The target is an HTH merR-type domain-containing protein from Actinomycetes.

Target sequence: MIPDPRDTAAADAADKFDDEHYPAYTMGRAAEMLGTTPGFLRSLDEAKLIEPQRSAGGHRRYSRYQLRIAARVRELVDQGTGLDAACRIVSLEDQLHEAQQLNADLRRSD

Starting minibinder, 77 residues: SKLERLERRLNRLITLLGDFYRFMVRRQAEAEEAKKKGKKGVKEAEEDAADSKELFEENAPDFIAAIPRDIKLIAQQ

Co-folded model of the target and the binder:
Amino acid sequence: MIPDPRDTAAADAADKFDDEHYPAYTMGRAAEMLGTTPGFLRSLDEAKLIEPQRSAGGHRRYSRYQLRIAARVRELVDQGTGLDAACRIVSLEDQLHEAQQLNADLRRSD
Amino acid sequence: SKLERLERRLNRLITLLGDFYRFMVRRQAEAEEAKKKGKKGVKEAEEDAADSKELFEENAPDFIAAIPRDIKLIAQQ
Repeated sequence: MIPDPRDTAAADAADKFDDEHYPAYTMGRAAEMLGTTPGFLRSLDEAKLIEPQRSAGGHRRYSRYQLRIAARVRELVDQGTGLDAACRIVSLEDQLHEAQQLNADLRRSD
Repeated sequence: SKLERLERRLNRLITLLGDFYRFMVRRQAEAEEAKKKGKKGVKEAEEDAADSKELFEENAPDFIAAIPRDIKLIAQQ
């Protein structure tokens, strides 16, 4: 199937904002949206669970995907799970979701 | 439908542009208030304001290009 040039030329700005991996959020905004602190977000970077991109000014930028990961980790930590374990659990949950989506797509294409 | 998808996309673009703009304005106001009152954390507040401004300025041209284009596409349906 030939890629649709319209998707790249006519709608690039709209498509990037629908991309959950586009780094559209500052650390301050991300912390506000999650009800947490910039320090918590930095700890996830230090643990290498979330590696935010850097702006030209050197500031951390987060994607919606990374915000979801951080929110889920925060839930587990708030329930008493250690940070390292919470990060591992969330990583596995995300991998499971991806596998479930792939299986669903394969069944429909059959 | 194609028209419904285009309208939803246009609404998302307008909403997100507004969110970036309002966040930038609020951070600028917070930094000015902290500086005026001599509160601790002024440097952090000013850095947050500069960051939010950088984000808005990086993305504003894409919104300016996409919104009129999407309006035209909707008018052609």

Every structure and binding outcome here is a computed prediction, with no measurement behind it.

## Step 1: Arg12 to asparagine

Consider asparagine in place of Arg12, on the binder's first helix. Relative to the starting design, predicted affinity is about the same. The arginine forms a salt bridge with target Asp18, which the shorter, neutral asparagine hardly reaches. That bridge seems to contribute little, and the starting design remains the current lead.

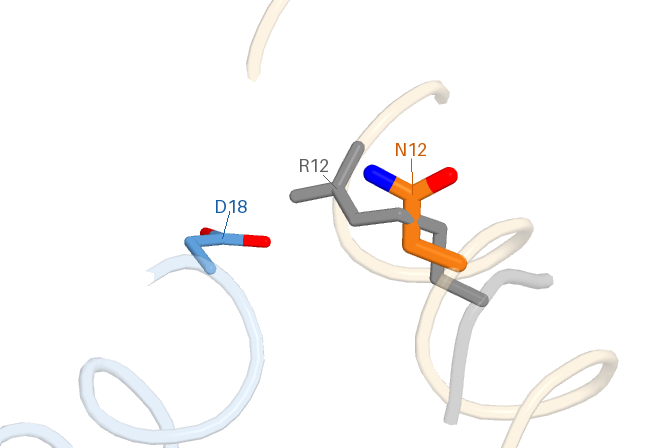
Asparagine (orange) in place of binder Arg12 (gray), with target Asp18 (blue). Dashes in these pictures mark polar contacts in a single prediction; the text follows the consensus of the predictions, so the two can differ.

## Step 2: Asn59 to methionine

If methionine goes in place of Asn59, on the second helix, the binder is predicted to bind worse. The asparagine hydrogen-bonds to target Lys16 and Tyr22 while resting against target Phe17 and Tyr22. Methionine lacks the amide that makes those bonds, which may explain the loss, though the variant has no reliable pose to inspect. Asn59 stays.

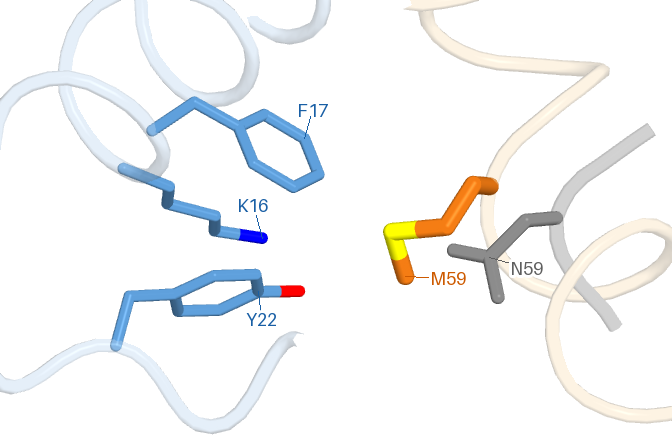
Methionine in place of binder Asn59, with target Lys16, Phe17 and Tyr22.

## Step 3: Glu54 to leucine

Leucine in place of Glu54, on the second helix, likely disfavors complex formation, and by a large predicted margin. The glutamate hydrogen-bonds to target Ser55 and the backbone of target Gly57, and pairs with target Arg61. Leucine can do none of this. Its variant cannot be placed with confidence, but a greasy side chain looks ill suited to this polar patch. The mutation is dropped.

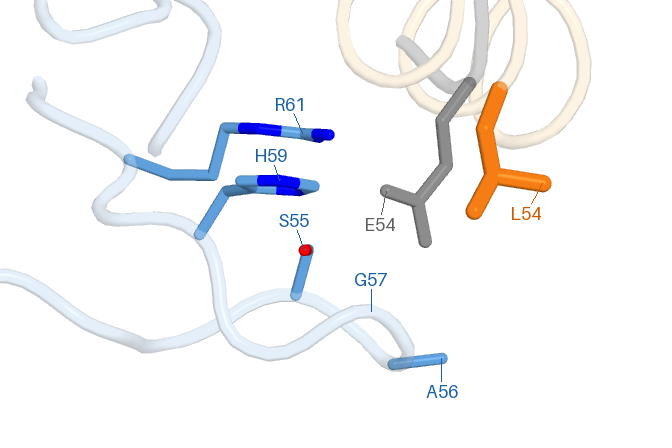
Leucine in place of binder Glu54, overlaid on the earlier pose, with target Ser55, Gly57 and Arg61.

## Step 4: Phe63 to histidine

For histidine in place of Phe63, on the second helix, the computed effect on binding is unfavorable. The phenylalanine makes a hydrophobic contact with target Phe17. How the variant docks is uncertain, but its more polar ring is plausibly a poorer partner for that residue. The current lead is unchanged.

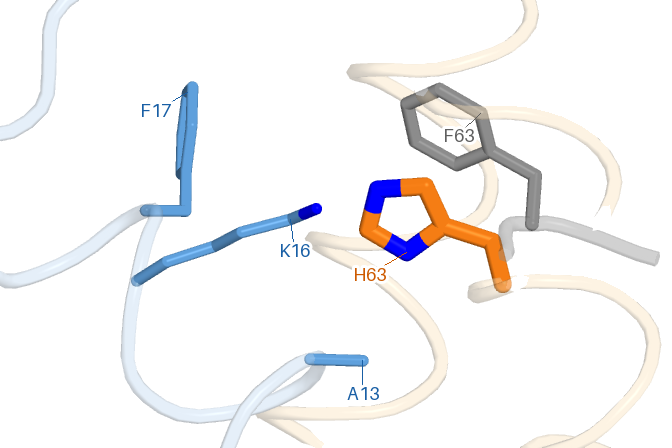
Histidine in place of binder Phe63, with target Ala13, Lys16 and Phe17.

## Step 5: Arg9 to glutamine

Were the binder to take glutamine in place of Arg9, on the first helix, the expected result would be weaker binding. The arginine lies against target Ala14, while the variant yields no trustworthy pose. With target Asp15 and Asp18 nearby, a long, positive side chain may suit this spot better than a neutral one. Arg9 is retained.

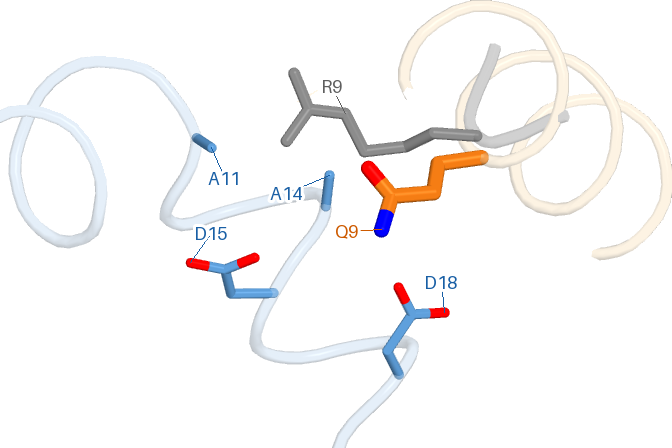
Glutamine in place of binder Arg9, overlaid on the earlier pose, with target Ala14, Asp15 and Asp18.

## Step 6: Phe63 to leucine

Consider leucine in place of Phe63. Relative to the current lead, predicted affinity rises. Leucine keeps the contact with target Phe17, although binder Asp51 loses a backbone hydrogen bond with target Arg61 and binder Asn59 loses its bond to target Lys16. The contacts alone do not explain the gain; perhaps a smaller side chain that is still hydrophobic fits more comfortably. This variant becomes the current lead.

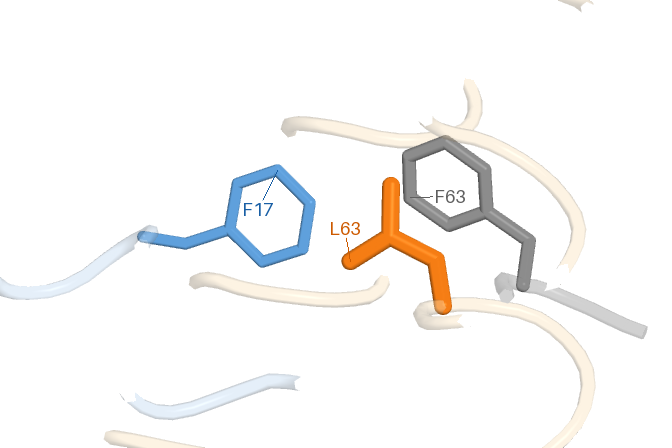
Leucine in place of binder Phe63, with target Phe17.

## Step 7: Ala66 to isoleucine

If isoleucine goes in place of Ala66, on the second helix, the binder is predicted to bind far worse. The alanine only grazes target Ala14, whereas isoleucine presses against target Ala14 and Phe17. More contact need not mean a better fit: the branched side chain may crowd a gap sized for a methyl group. Ala66 stays.

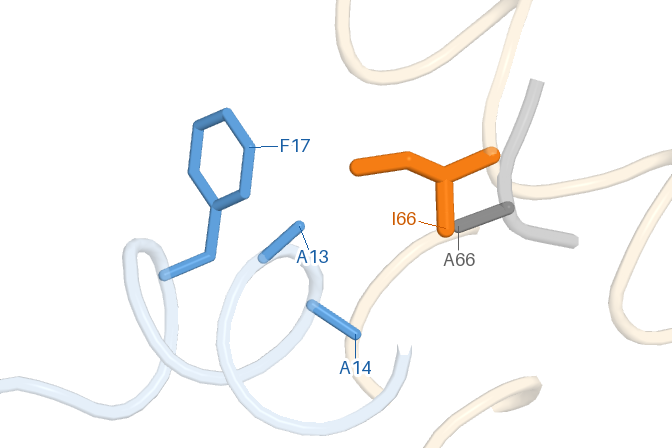
Isoleucine in place of binder Ala66, with target Ala13, Ala14 and Phe17.

## Step 8: Glu47 to arginine

Arginine in place of Glu47, on the second helix, is expected to strongly disfavor complex formation. The glutamate just brushes target His59, and arginine lies more fully against it. That contact does not account for the loss, but reversing the charge may be costly near a target strand that also carries Arg61. The current lead keeps its glutamate.

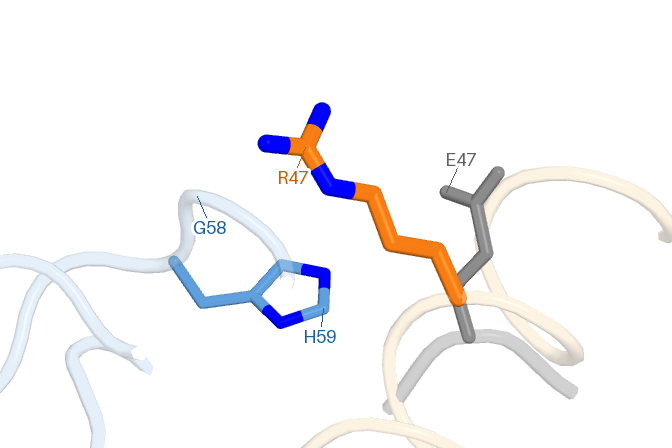
Arginine in place of binder Glu47, with target Gly58 and His59.

## Step 9: Leu63 to threonine

For threonine in place of Leu63, the modelled effect on binding is very unfavorable. Leucine sits against target Phe17, and no dependable pose emerges for its replacement. Threonine is smaller, more polar and less at home in a helix. Together with the histidine result, this suggests that the position needs a fully nonpolar side chain. Leu63 remains.

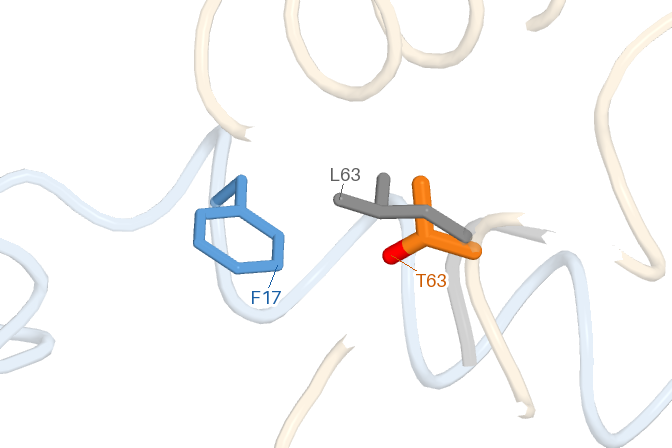
Threonine in place of binder Leu63, with target Phe17.

## Step 10: Leu13 to isoleucine

Were the first helix to carry isoleucine in place of Leu13, predicted binding would weaken. Leucine nestles against target Ala14 and Phe17, but isoleucine only skims target Asp12 and Ala14, and the binder shifts. Binder Arg9 gains contact with target Asp12 and loses its salt bridge to target Asp15, while binder Arg12 picks up target Ala14. Binder Phe20 and Asp62 leave target Ala24 and Ala13, respectively. Branching closer to the backbone apparently spoils the fit, so Leu13 stays.

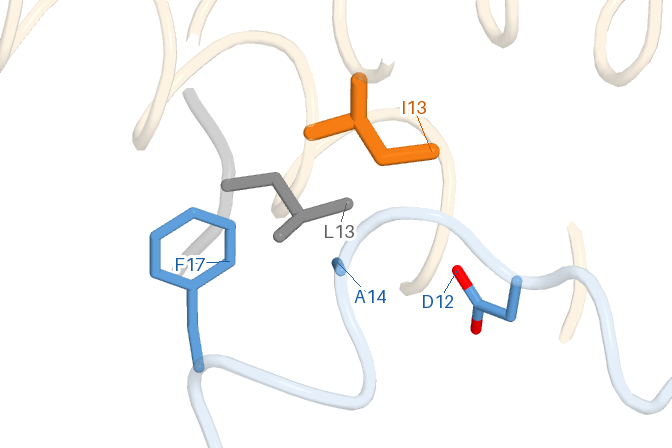
Isoleucine in place of binder Leu13, with target Asp12, Ala14 and Phe17.

## Step 11: Phe23 to threonine

Consider threonine in place of Phe23, on the first helix. Predicted affinity is higher than for the current lead. The phenylalanine leans on target Thr26 and Arg29, whereas threonine scarcely meets that arginine. Binder Asp51 regains its backbone hydrogen bond with target Arg61, and binder Leu55 loses contact with target Thr26. Removing a bulky ring from polar surroundings may let the interface settle. Thr23 joins Leu63 in the current lead.

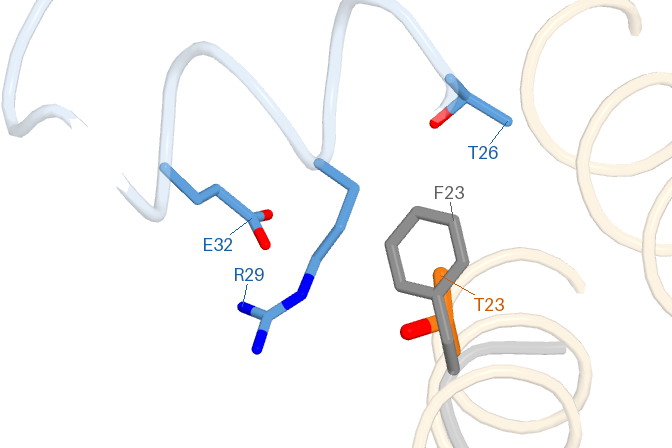
Threonine in place of binder Phe23, with target Thr26, Arg29 and Glu32.

## Step 12: Leu55 to threonine

If threonine goes in place of Leu55, on the second helix, the binder is expected to bind worse. Leucine's packing against target Ala24 and Arg61 gives way to a hydrogen bond with that arginine, and binder Asp51 loses its backbone bond to the same residue. The new polar contact seems too little to repay those losses. Leu55 is kept.

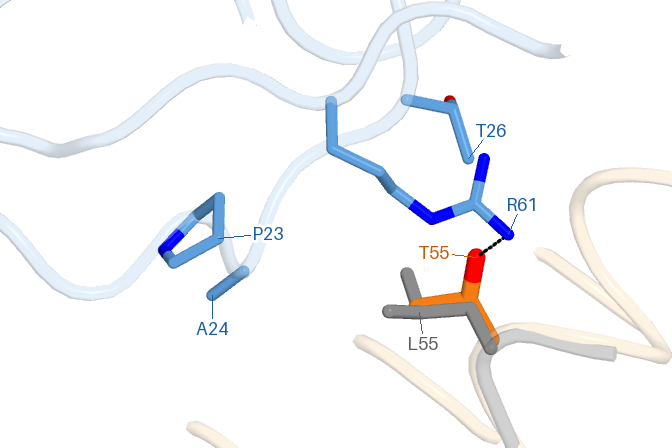
Threonine in place of binder Leu55, with target Ala24, Thr26 and Arg61.

## Step 13: Arg69 to lysine

Lysine in place of Arg69, on the second helix, is predicted to leave complex formation essentially unaffected. Both side chains rest on target Ala10, and both are long and positive, so arginine's particular head group appears dispensable. The current lead does not change.

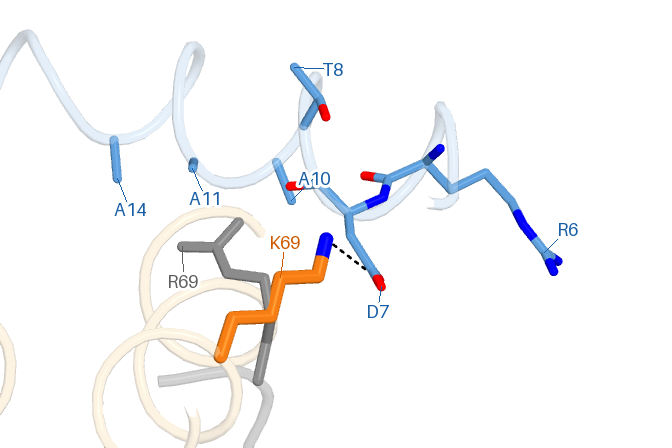
Lysine in place of binder Arg69, with target Asp7, Ala10 and Ala11.

## Step 14: Asn59 to histidine

For histidine in place of Asn59, the computed effect on binding is unfavorable. Histidine preserves the packing with target Phe17 and Tyr22 and the hydrogen bond to that tyrosine. Farther away, however, target Arg61 loses its backbone hydrogen bond with binder Asp51 and its salt bridge with binder Glu58. As with methionine, a larger side chain may fit poorly here. The mutation is set aside.

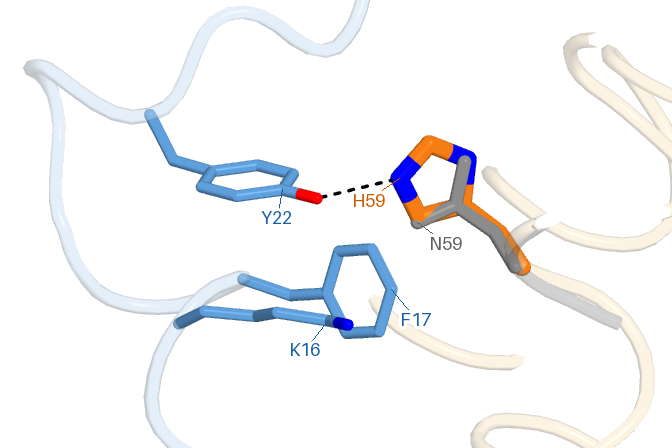
Histidine in place of binder Asn59, with target Lys16, Phe17 and Tyr22.

## Step 15: Arg69 to tyrosine

Were the binder to take tyrosine in place of Arg69, the predicted result would be improved binding. Where arginine rests only on target Ala10, tyrosine spreads across target Asp7, Ala10 and Ala11. Binder Leu13 gains contact with target Ala14, and binder Ala66 with target Ala13 and Ala14, although binder Arg9 loses a salt bridge to target Asp18. A broad ring probably covers this alanine-rich helix better than arginine or lysine can. Tyr69 is carried forward.

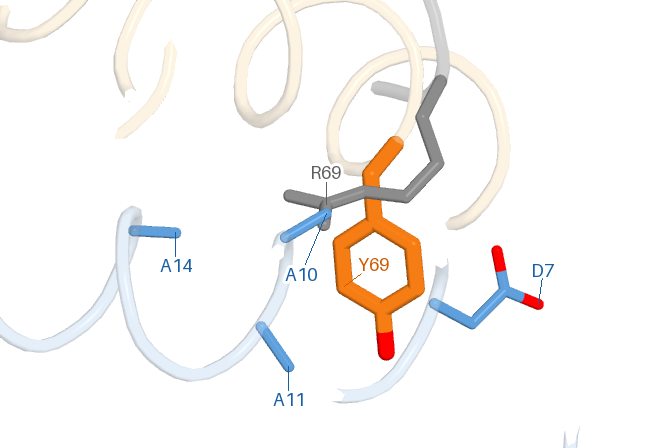
Tyrosine in place of binder Arg69, with target Asp7, Ala10, Ala11 and Ala14.

## Step 16: Leu16 to methionine

Consider methionine in place of Leu16, on the first helix. Modelled affinity is about level with the current lead. Leucine touches target Phe17 and Tyr25; methionine keeps only the former, and binder Glu58 loses its salt bridge to target Arg61. Hydrophobic cover for target Phe17 may be what matters most at this position. Leu16 stays.

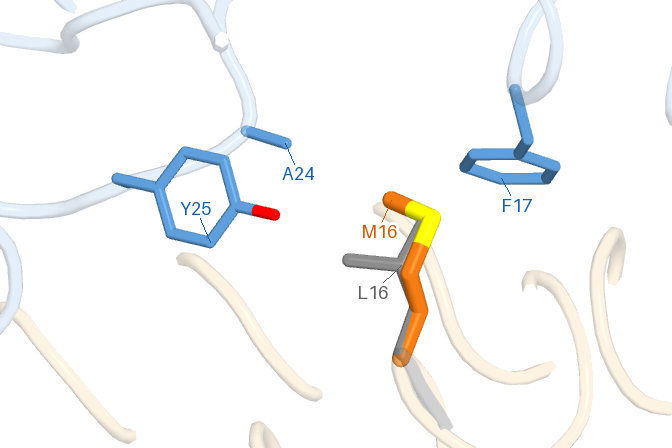
Methionine in place of binder Leu16, with target Phe17, Ala24 and Tyr25.

## Step 17: Arg27 to lysine

If lysine goes in place of Arg27, on the first helix, the binder is predicted to bind about equally well. Either residue forms a salt bridge with target Glu32, suggesting that the positive charge is enough. Binder Asp19 loses its packing against target Arg29 at no evident cost. The current lead keeps Arg27.

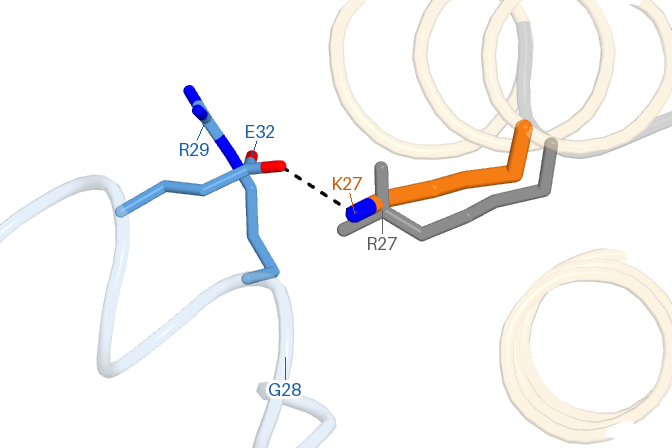
Lysine in place of binder Arg27, with target Gly28, Arg29 and Glu32.

## What this target wants

The best design overall comes from step 15 and is predicted to bind far better than the start. It carries threonine in place of Phe23, leucine in place of Phe63 and tyrosine in place of Arg69, and its interface is modelled with confidence.

Final sequence: SKLERLERRLNRLITLLGDFYRTMVRRQAEAEEAKKKGKKGVKEAEEDAADSKELFEENAPDLIAAIPYDIKLIAQQ

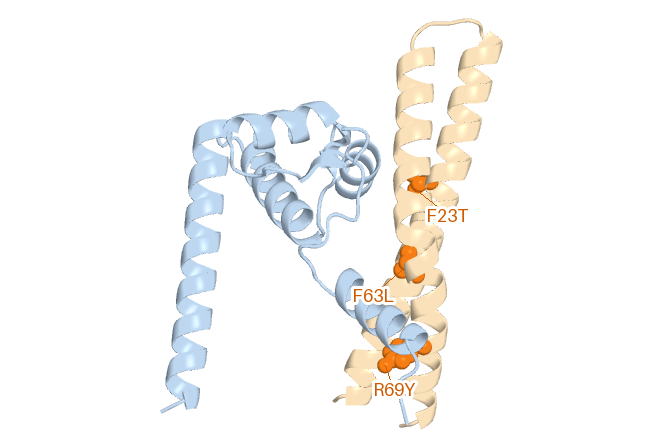
The final complex, with the target pale blue, the binder pale orange and the changed binder side chains Thr23, Leu63 and Tyr69 as orange spheres.

The predictions favor well-fitted hydrophobic side chains around target Phe17: leucine at binder positions 13 and 63, and leucine or methionine at 16. Binder Leu55 extends this packing to target Ala24 and Arg61. Along the target's alanine-rich helix, they favor a small alanine at binder position 66 and a broad tyrosine at 69. At binder position 23, threonine is preferred to phenylalanine.

Among the polar contacts, the predictions favor keeping binder Glu54 against target Ser55, Gly57 and Arg61, binder Glu47 near target His59, and compact binder Asn59 beside target Tyr22. Arginine suits binder position 9, near the target's aspartates, and either arginine or lysine serves at 27.

The binder changes to avoid, by these predictions, are polar residues at 55 or 63, a greasy residue at 54, a positive charge at 47, extra bulk at 59 or 66, and branching close to the backbone at 13.